# A nanobody meets a Neisseria adhesin

The target, an adhesin from Neisseria: MIAACATHIPASGFYADESYAKRSEGYDWVGIDIAQIDREHYRVTVNSRSDTNRPTCSGNFTARVVGRDTLQVDSEQGPFQLVFGKDSLTIDSEEDDRILYYFCRGGASLIGEYHKFR

The starting binder, a 122-residue nanobody: QVQLQESGGGLVQAGGSLRLSCAASGNLSNFKLMGWYRQAPGKEREFVAGINSRGFTIYADSVKGRFTISRDNAKNTVYLQMNSLKPEDTAVYYCAVSLRRRGFRENGFDYWGQGTQVTVSS

Predicted complex (target, then binder):
């Protein structure tokens, strides 16, 4: 019953790095919005602090479900994964760290753990 | 607790070279992220170069091709080789490290050095 497996991925959510809670103090942050499109696909949107002309990280992706707790983005720069925990997600790539720096500026990257806020 | 000590700063003529060193009091192999930042008078601190535990390196556009970050785990030291120096490189340079795997964002570093002055004269 492969196609009928339940996932542990919420239908929607906003996840952000630990600096998001201190955003009013001027801390730089990265946030990840997810929204389910259909059974096998999600919209993944990368946001960052918006008080500058140029966001630290940005991106808008269609991700596919590749496991009970895992989304994969097949970006033009290569694949990367979002792995979901209880109230968190972790972004990483098994192949090449360079992929996750491409979507960011100033040495920032998408790599790391994000905690659910909404 | 980790302590970081920078050295190797100083006064140098434009076109010259310097090598900055950052000695860490902890085991460098435990750090997931190591980087260099700089702050010129009247400017915000800015990213210069980073290296992570997988050996991936990244550089600010303003220093690409001129600066090289490296590490020596046996000596517990991170280096910044700075070649073809320009007056615009004048700043206090800070070493930073993190125990967590993340991008080279300023607020993602757990420990910071005190800084070393680099002055490039024309």
């Amino acid at each position: 019953m492969i196609a009928a497996c339940a996932t542990h991925i919420p239908a929607s959510g906003f996840y952000a790095d630990e600096s998001y809670a201190k955003r009013s103090e001027g801390y730089d942050w990265v946030g990840i919005d997810i929204a389910q499109i259909d059974r096998e696909h999600y919209r993944v949107t990368v946001n960052s602090r918006s008080d500058t002309n140029r966001p630290t990280c940005s991106g808008n992706f269609t991700a596919r479900v590749v496991g009970r707790d895992t989304l994969q983005v097949d970006s033009e720069q290569g694949p990367f994964q979002l792995v979901f925990g209880k109230d968190s997600l972790t972004i990483d790539s098994e192949e090449d760290d360079r992929i996750l720096y491409y979507f960011c500026r100033g040495g920032a990257s998408l790599i790391g753990e994000y905690h659910k806020f909404r | 607790q980790v302590q970081l000590q920078e050295s190797g700063g100083g006064l140098v003529q434009a076109g010259g070279s310097l090598r900055l060193s950052c000695a860490a009091s902890g085991n460098l192999s435990n750090f997931k992220l190591m980087g260099w930042y700089r702050q010129a008078p009247g400017k915000e601190r800015e990213f210069v170069a980073g290296i992570n535990s997988r050996g991936f390196t990244i550089y600010a556009d303003s220093v690409k091709g001129r600066f090289t970050i490296s590490r020596d785990n046996a000596k517990n030291t991170v280096y910044l080789q700075m070649n073809s120096l320009k007056p615009e490189d004048t700043a206090v340079y800070y070493c930073a490290v993190s125990l967590r795997r993340r991008g080279f964002r300023e607020n993602g570093f757990d420990y910071w050095g005190q800084g070393t002055q680099v002055t490039v004269s024309s």

The site on the target includes the helical residues D97, R98 and Y101 and a stretch running from G106 to I111. Around them lie the acidic residues D17, E18, D28 and D92. The nanobody reaches this surface mainly with two of its three variable loops, CDR2 and CDR3.

Every structure and binding outcome here is a computer prediction, not a measurement. Residues are numbered sequentially along each chain, without an antibody numbering scheme. Each variant is compared with the parent sequence, meaning the best design so far.

## CDR1, the aromatic contacts and the CDR3 arginines

What does K32R do, given that the binder's K32 in CDR1 has no steady contact with the target? The variant is expected to be a weaker binder and is set aside. It cannot be placed reliably on the target, and the contacts do not explain why exchanging one positive side chain for another matters here.

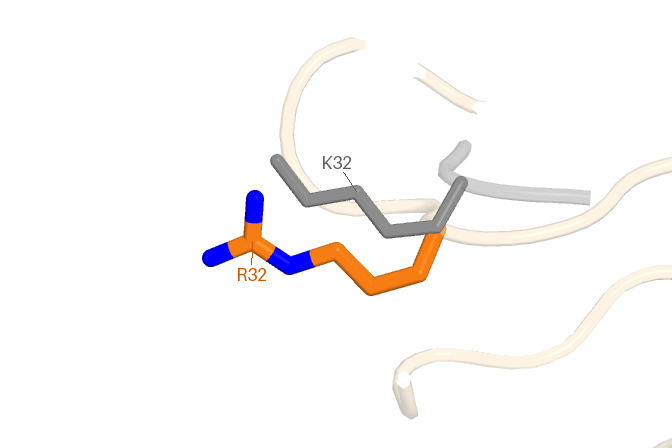
K32R has no target residue near enough to draw; close-ups show the old side chain in gray, the new one in orange and any target residues in blue. The close-ups each come from a single predicted structure, whose polar contacts are dashed; the discussion ignores those that don't recur across predictions.

How does the binder respond to F56D with F104Q? Its F56 rests against target D97, R98 and Y101, while F104 touches target Y101 and G107 and shares a backbone hydrogen bond with the latter. A weaker binder is expected, so the parent sequence stays. No dependable pose emerges. Small polar groups probably cannot replace two rings around the target's tyrosine, though the two effects cannot be separated.

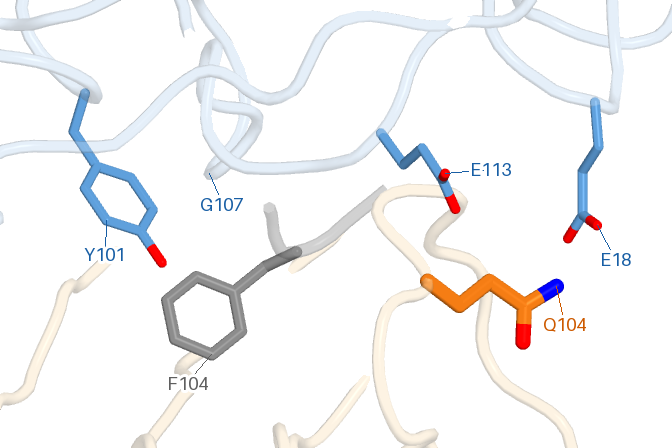
F104Q, laid onto the parent's pose, with target E18, Y101, G107 and E113.

What about R105M, at a CDR3 arginine that forms a salt bridge with target D17 and lies against V30 and A108? This variant is expected to be a stronger binder and becomes the parent sequence. The methionine gives up the salt bridge and settles against target D28 and A108. Its flexible, nonpolar chain may fit well enough in this loop to make up for the lost charge pair.

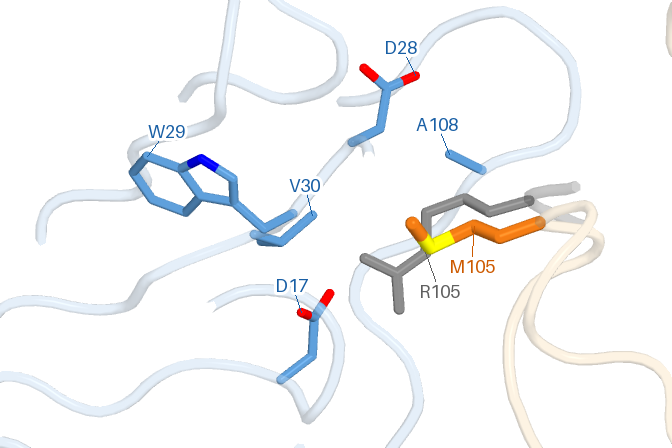
R105M among target D17, D28, W29, V30 and A108.

The binder's R102 also makes a salt bridge, with target E18, so what follows from R102G? The expectation is a weaker binder, and the parent sequence is unchanged. The variant's placement is uncertain. Losing the charge pair or loosening the backbone could be responsible, at least with the neighboring residues as they stand.

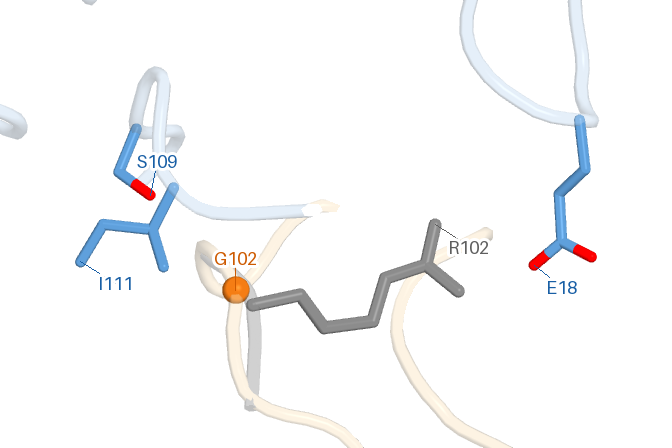
R102G beside target E18, S109 and I111.

## CDR2 and its partners in CDR3

What happens when F56L changes the ring lying on target D97, R98 and Y101, and N107D changes a hydrogen-bond partner of target S19? The pair is expected to give a much weaker binder and is dropped. There is no trustworthy pose to inspect. Leucine offers less flat surface than phenylalanine, and the new aspartate may be repelled by the acidic site, so either could contribute.

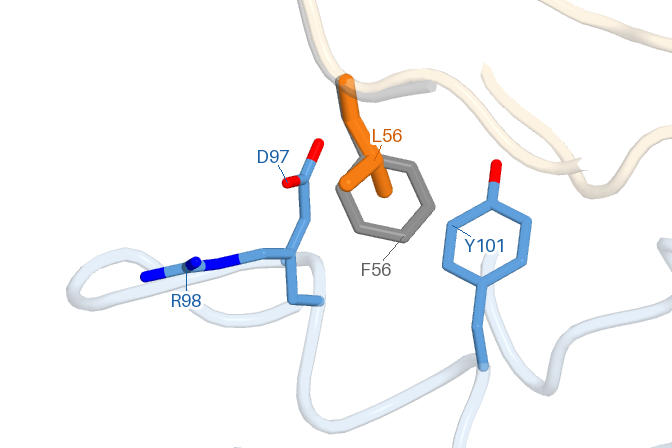
F56L with target D97, R98 and Y101.

How do N52F, F56W, I58L and R102L fare together? In the parent sequence, N52 hydrogen-bonds to target D97, F56 covers the target helix, I58 touches target G107, and R102 pairs with target E18. The result is expected to be a much weaker binder and is not kept. Its contacts cannot be established, but two enlarged side chains may crowd the helix just as two polar interactions are removed.

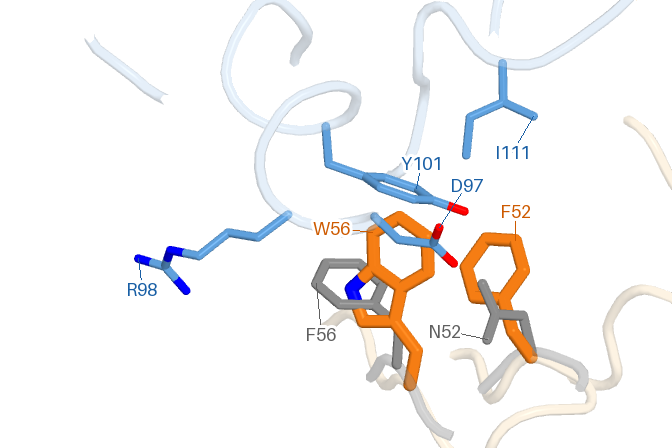
F56W and N52F, overlaid on the parent's pose, near target D97, R98, Y101 and I111.

The binder's R54 forms salt bridges with target D92 and D97 and a hydrogen bond to the backbone of S93, while its F104 lies on target Y101 and G107. What comes of R54E with F104S? A much weaker binder is expected, and the parent sequence stands. The variant finds no convincing position. Plausibly, glutamate repels the aspartates that arginine attracts, while serine leaves the ring's space empty.

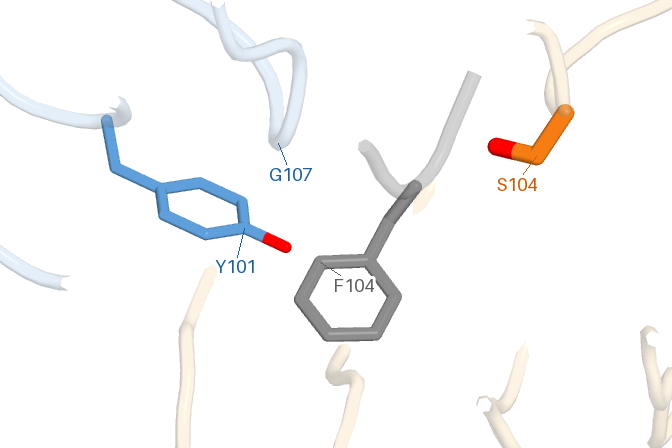
F104S, placed on the parent's pose, with target Y101 and G107.

What does N52T alone do to a binder whose N52 hydrogen-bonds to target D97? The variant is expected to bind about as well as the parent sequence, which is retained. Threonine keeps the hydrogen bond and adds packing against target D97 and Y101. Elsewhere, binder R54 gains packing on target D97, and the backbone of binder R102 bonds to target Y101. Extra contacts evidently need not raise predicted affinity.

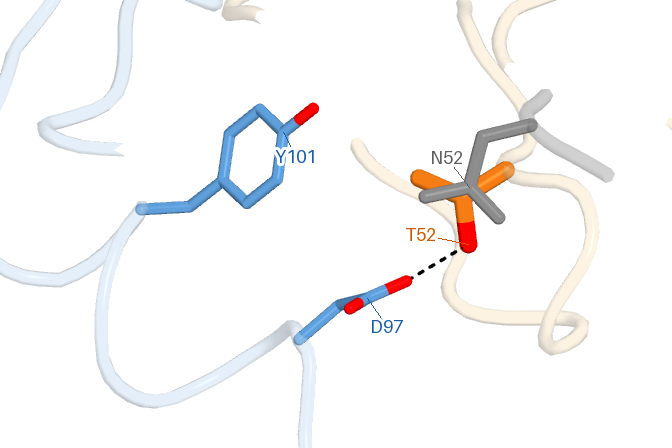
N52T next to target D97 and Y101.

And F56I alone, which puts a branched side chain in place of the ring spanning target D97, R98 and Y101? It is expected to make a weaker binder and is not carried forward. Isoleucine reaches only target R98. Binder R54 gains a hydrogen bond to the backbone of target E94, but binder R101 loses its packing on target I111. This suggests that position 56 needs the ring's breadth as well as its hydrophobicity.

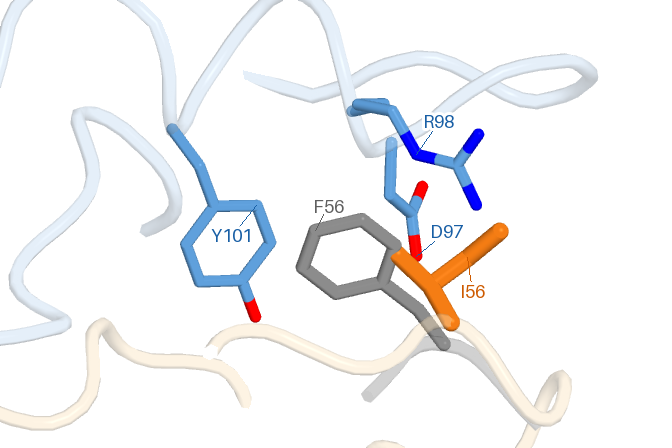
F56I alongside target D97, R98 and Y101.

## The middle of CDR3

What is the effect of F104H, exchanging one ring for another where the binder meets target Y101 and G107? This variant is expected to be a much weaker binder, so phenylalanine stays. No reliable arrangement is predicted. Histidine is smaller and more polar, and probably suits the face of a tyrosine and the flat surface of a glycine less well.

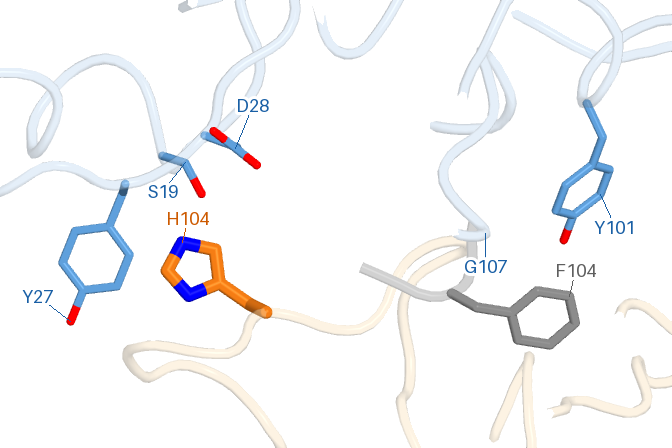
F104H, superimposed on the parent's pose, with target S19, Y27, D28, Y101 and G107.

How do I58V and R101K play out? The binder's I58 touches target G107, and its R101 forms salt bridges with target D92 and D97 while leaning on D92 and I111. Together they are expected to yield a weaker binder, and neither is adopted. The pose is unresolved. Valine shortens a nonpolar side chain, and lysine keeps the charge but lacks the broad guanidinium group that may let arginine engage both aspartates.

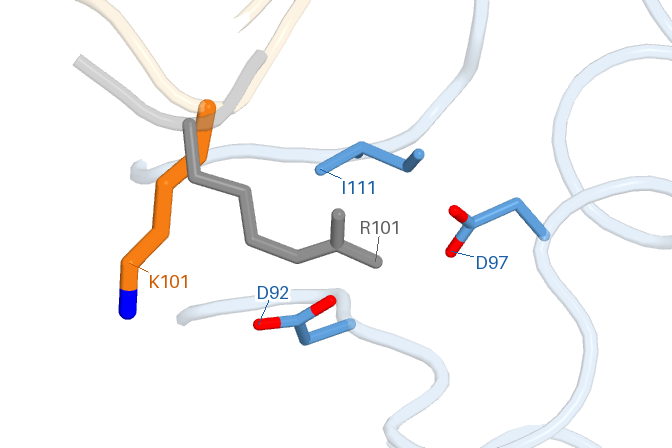
R101K with target D92, D97 and I111.

What if G103V adds a side chain where the binder's backbone hydrogen-bonds to target S109? A weaker binder is expected, and glycine remains. The new contacts are uncertain. Glycine takes little room and allows backbone angles that valine resists, so crowding or a distorted loop could explain the result.

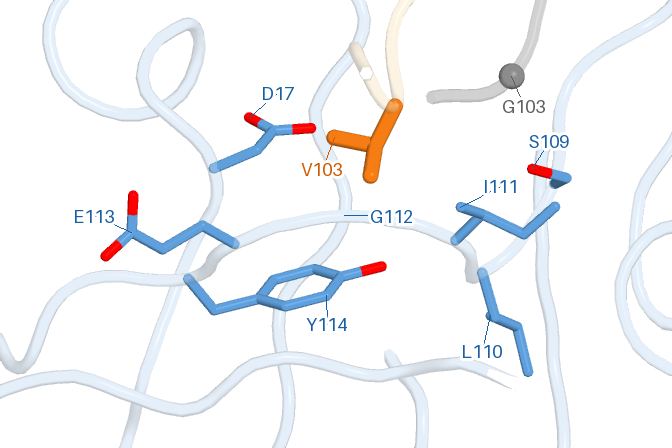
G103V, laid onto the parent's pose, near target D17 and S109 through Y114.

Where do R100N, R102Y, G103S and M105L lead? The binder's R100 and R102 both pair with target E18, G103 bonds to target S109, and M105 rests on target D28 and A108. The combination is expected to be a much weaker binder and is discarded. It has no well-defined pose. Removing both partners of target E18 is one possible cause, but no single mutation can be blamed.

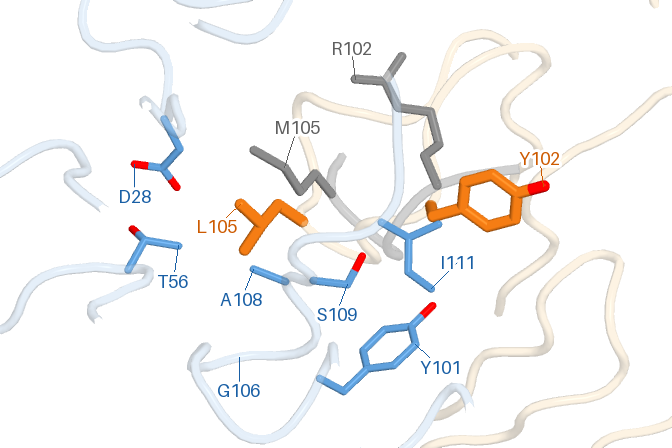
M105L and R102Y amid target residues including D28, Y101, A108 and S109.

What about R101S, R102I, G103R and N107L? Here the binder's R101 engages target D92, D97 and I111, R102 pairs with target E18, and G103 and N107 hydrogen-bond to target S109 and S19, respectively. The expected result is a much weaker binder, leaving the parent sequence in place. Without a credible pose, one can only infer that an arginine at 103 fails to make up for the polar side chains removed around it.

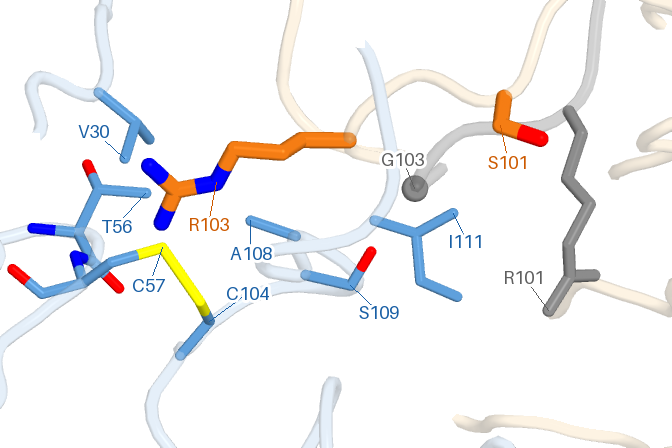
G103R and R101S, overlaid on the parent's pose, with target residues including V30, A108, S109 and I111.

## Across the three loops

How does the binder take N52R, R54P, R102Q and G103D? Its N52 bonds to target D97, R54 to target D92, S93 and D97, R102 to target E18, and G103 to target S109. This variant is expected to be a much weaker binder and is left behind. Its position on the target is unclear. Proline cannot make arginine's salt bridges and may bend CDR2, while aspartate brings negative charge toward an acidic surface, though their shares are unknown.

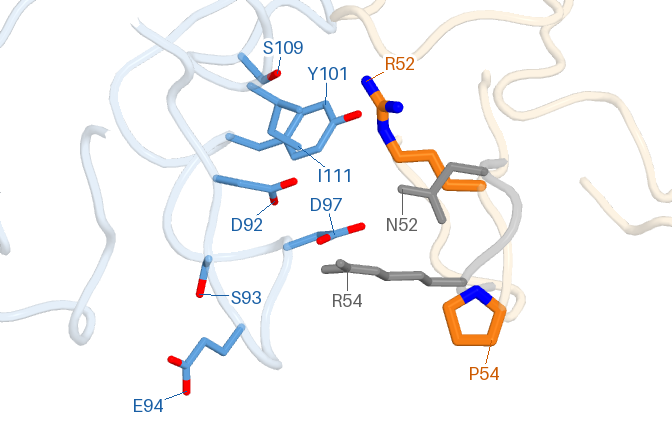
R54P and N52R, set on the parent's pose, near target residues including D92, S93, D97 and Y101.

What does R101K do by itself, at the arginine that contacts target D92, D97 and I111? It is expected to produce a much weaker binder, and arginine is kept. Although no firm pose results, the isolated mutation suggests that arginine's reach and hydrogen-bonding geometry matter beyond its charge. The contacts do not explain why the loss is milder when I58V accompanies it.

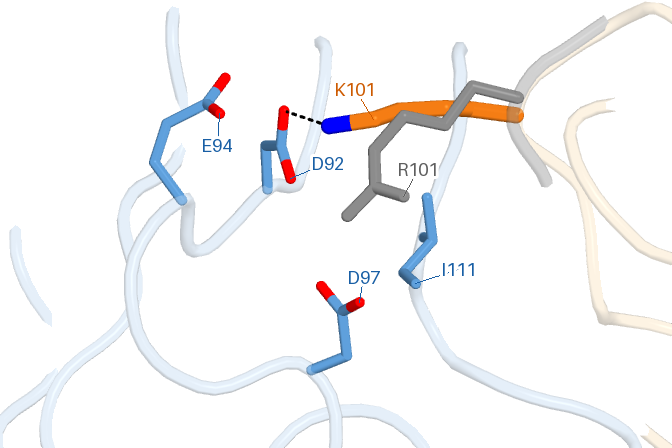
R101K beside target D92, E94, D97 and I111.

What happens with N52T, R102G, M105R and N107G together? In the parent sequence, N52 bonds to target D97, R102 pairs with target E18, M105 lies on target D28 and A108, and N107 bonds to target S19. The variant is expected to be a much stronger binder, and all four mutations enter the parent sequence.

The binder's T52 keeps the bond to target D97 and presses against D97 and Y101, while the backbone of its G102 bonds to target Y101. The restored R105 pairs with target D17 and touches A108, and the binder's G107 makes no lasting contact. Binder R54 gains packing on target D97, and binder G103 loses its bond to target S109.

Taken singly in earlier variants, N52T is neutral, R102G is unfavorable and methionine beats arginine at 105, while N107G is never tested alone. The two glycines may let CDR3 settle differently, but the credit belongs to the combination.

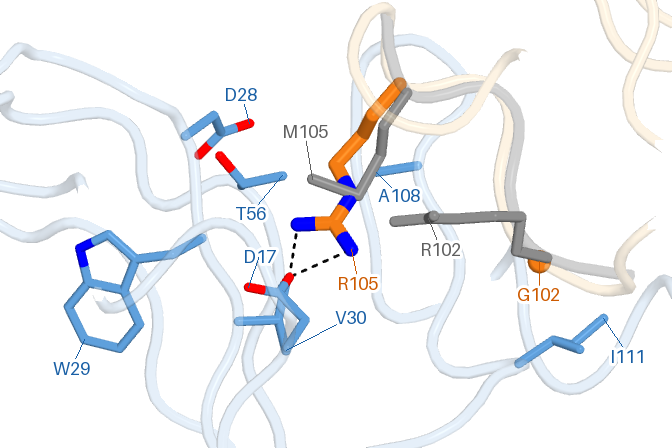
M105R and R102G with target residues including D17, D28, V30, A108 and I111.

What follows from R101H with F104P, when the binder's R101 holds target D92, D97 and I111 and its F104 sits on target Y101 and G107? A much weaker binder is expected, so both mutations are rejected. The pose shifts: H101 bonds to the backbone of target I111 and touches I111, G112 and Y114, while P104 meets target Y27. Binder L33 now lies on target Y101 and G107, and binder Y37 bonds to the backbone of target G106, but binder F56 and G102 both lose target Y101. The new contacts apparently cannot replace the salt bridges and aromatic packing.

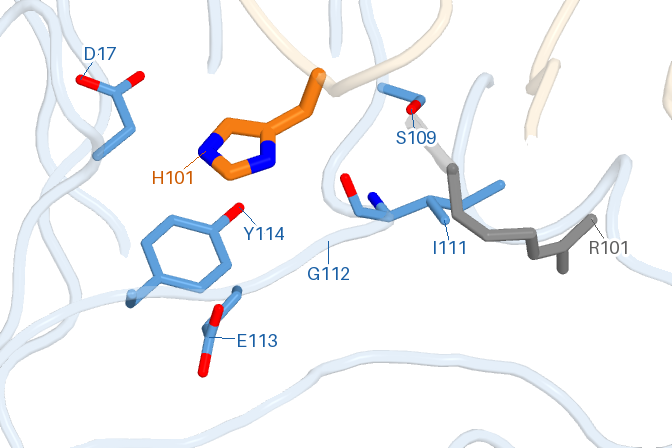
R101H, with the parent laid onto the new pose, near target D17, S109 and I111 through Y114.

How do K32E and M34L affect the design, given that neither CDR1 residue is in steady contact with the target? The variant is expected to be a stronger binder and becomes the parent sequence. Neither new residue makes a steady contact either, so the interface offers no direct explanation. An indirect effect on loop shape is possible, and either mutation could be responsible.

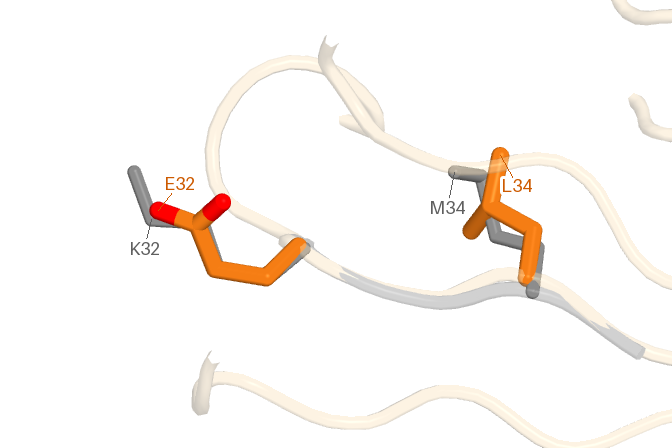
K32E and M34L, with no target residue close enough to show.

## The whole interface

The best design overall: QVQLQESGGGLVQAGGSLRLSCAASGNLSNFELLGWYRQAPGKEREFVAGITSRGFTIYADSVKGRFTISRDNAKNTVYLQMNSLKPEDTAVYYCAVSLRRGGFREGGFDYWGQGTQVTVSS

It differs from the start by K32E, M34L, N52T, R102G and N107G. It is expected to be a much stronger binder than the starting nanobody, and its interface is predicted with confidence.

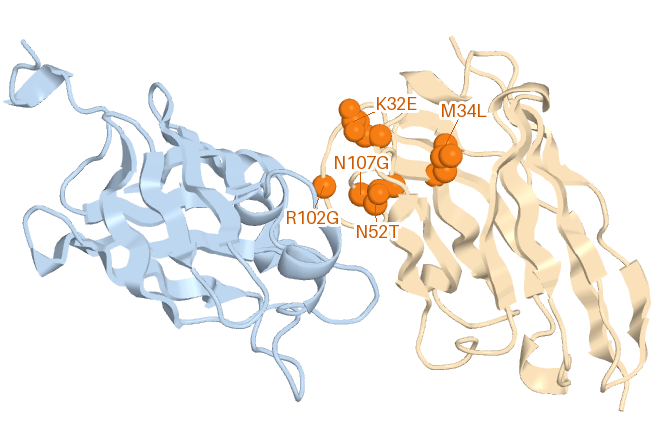
The final complex, with the target in pale blue, the binder in pale orange and the side chains that differ from the start as orange spheres.

The predictions favor a binder that meets this target's acidic residues with arginines. Binder R54 and R101 share target D92 and D97, R100 pairs with target E18, and R105 with target D17. The evidence is clearest at 101, where even lysine falls well short. Position 105 is more permissive, with methionine or arginine serving in different loop contexts.

They also favor phenylalanine at binder positions 56 and 104, around target Y101. The binder's I58 and T52 join that packing, with T52 supplying a small hydrogen-bonding side chain for target D97, and framework F47 covers target G106 and G107. In CDR3, glycine is preferred at 103, while glycines at 102 and 107 are supported only in combination with T52 and R105. Likewise, E32 and L34 are supported as a pair.

The predictions argue against replacing the binder's R101, putting smaller or more polar residues in place of F56 or F104, and adding bulk at 103. Less directly, because such mutations appear only in combinations, they also disfavor large side chains at 52 and new negative charges facing the acidic site.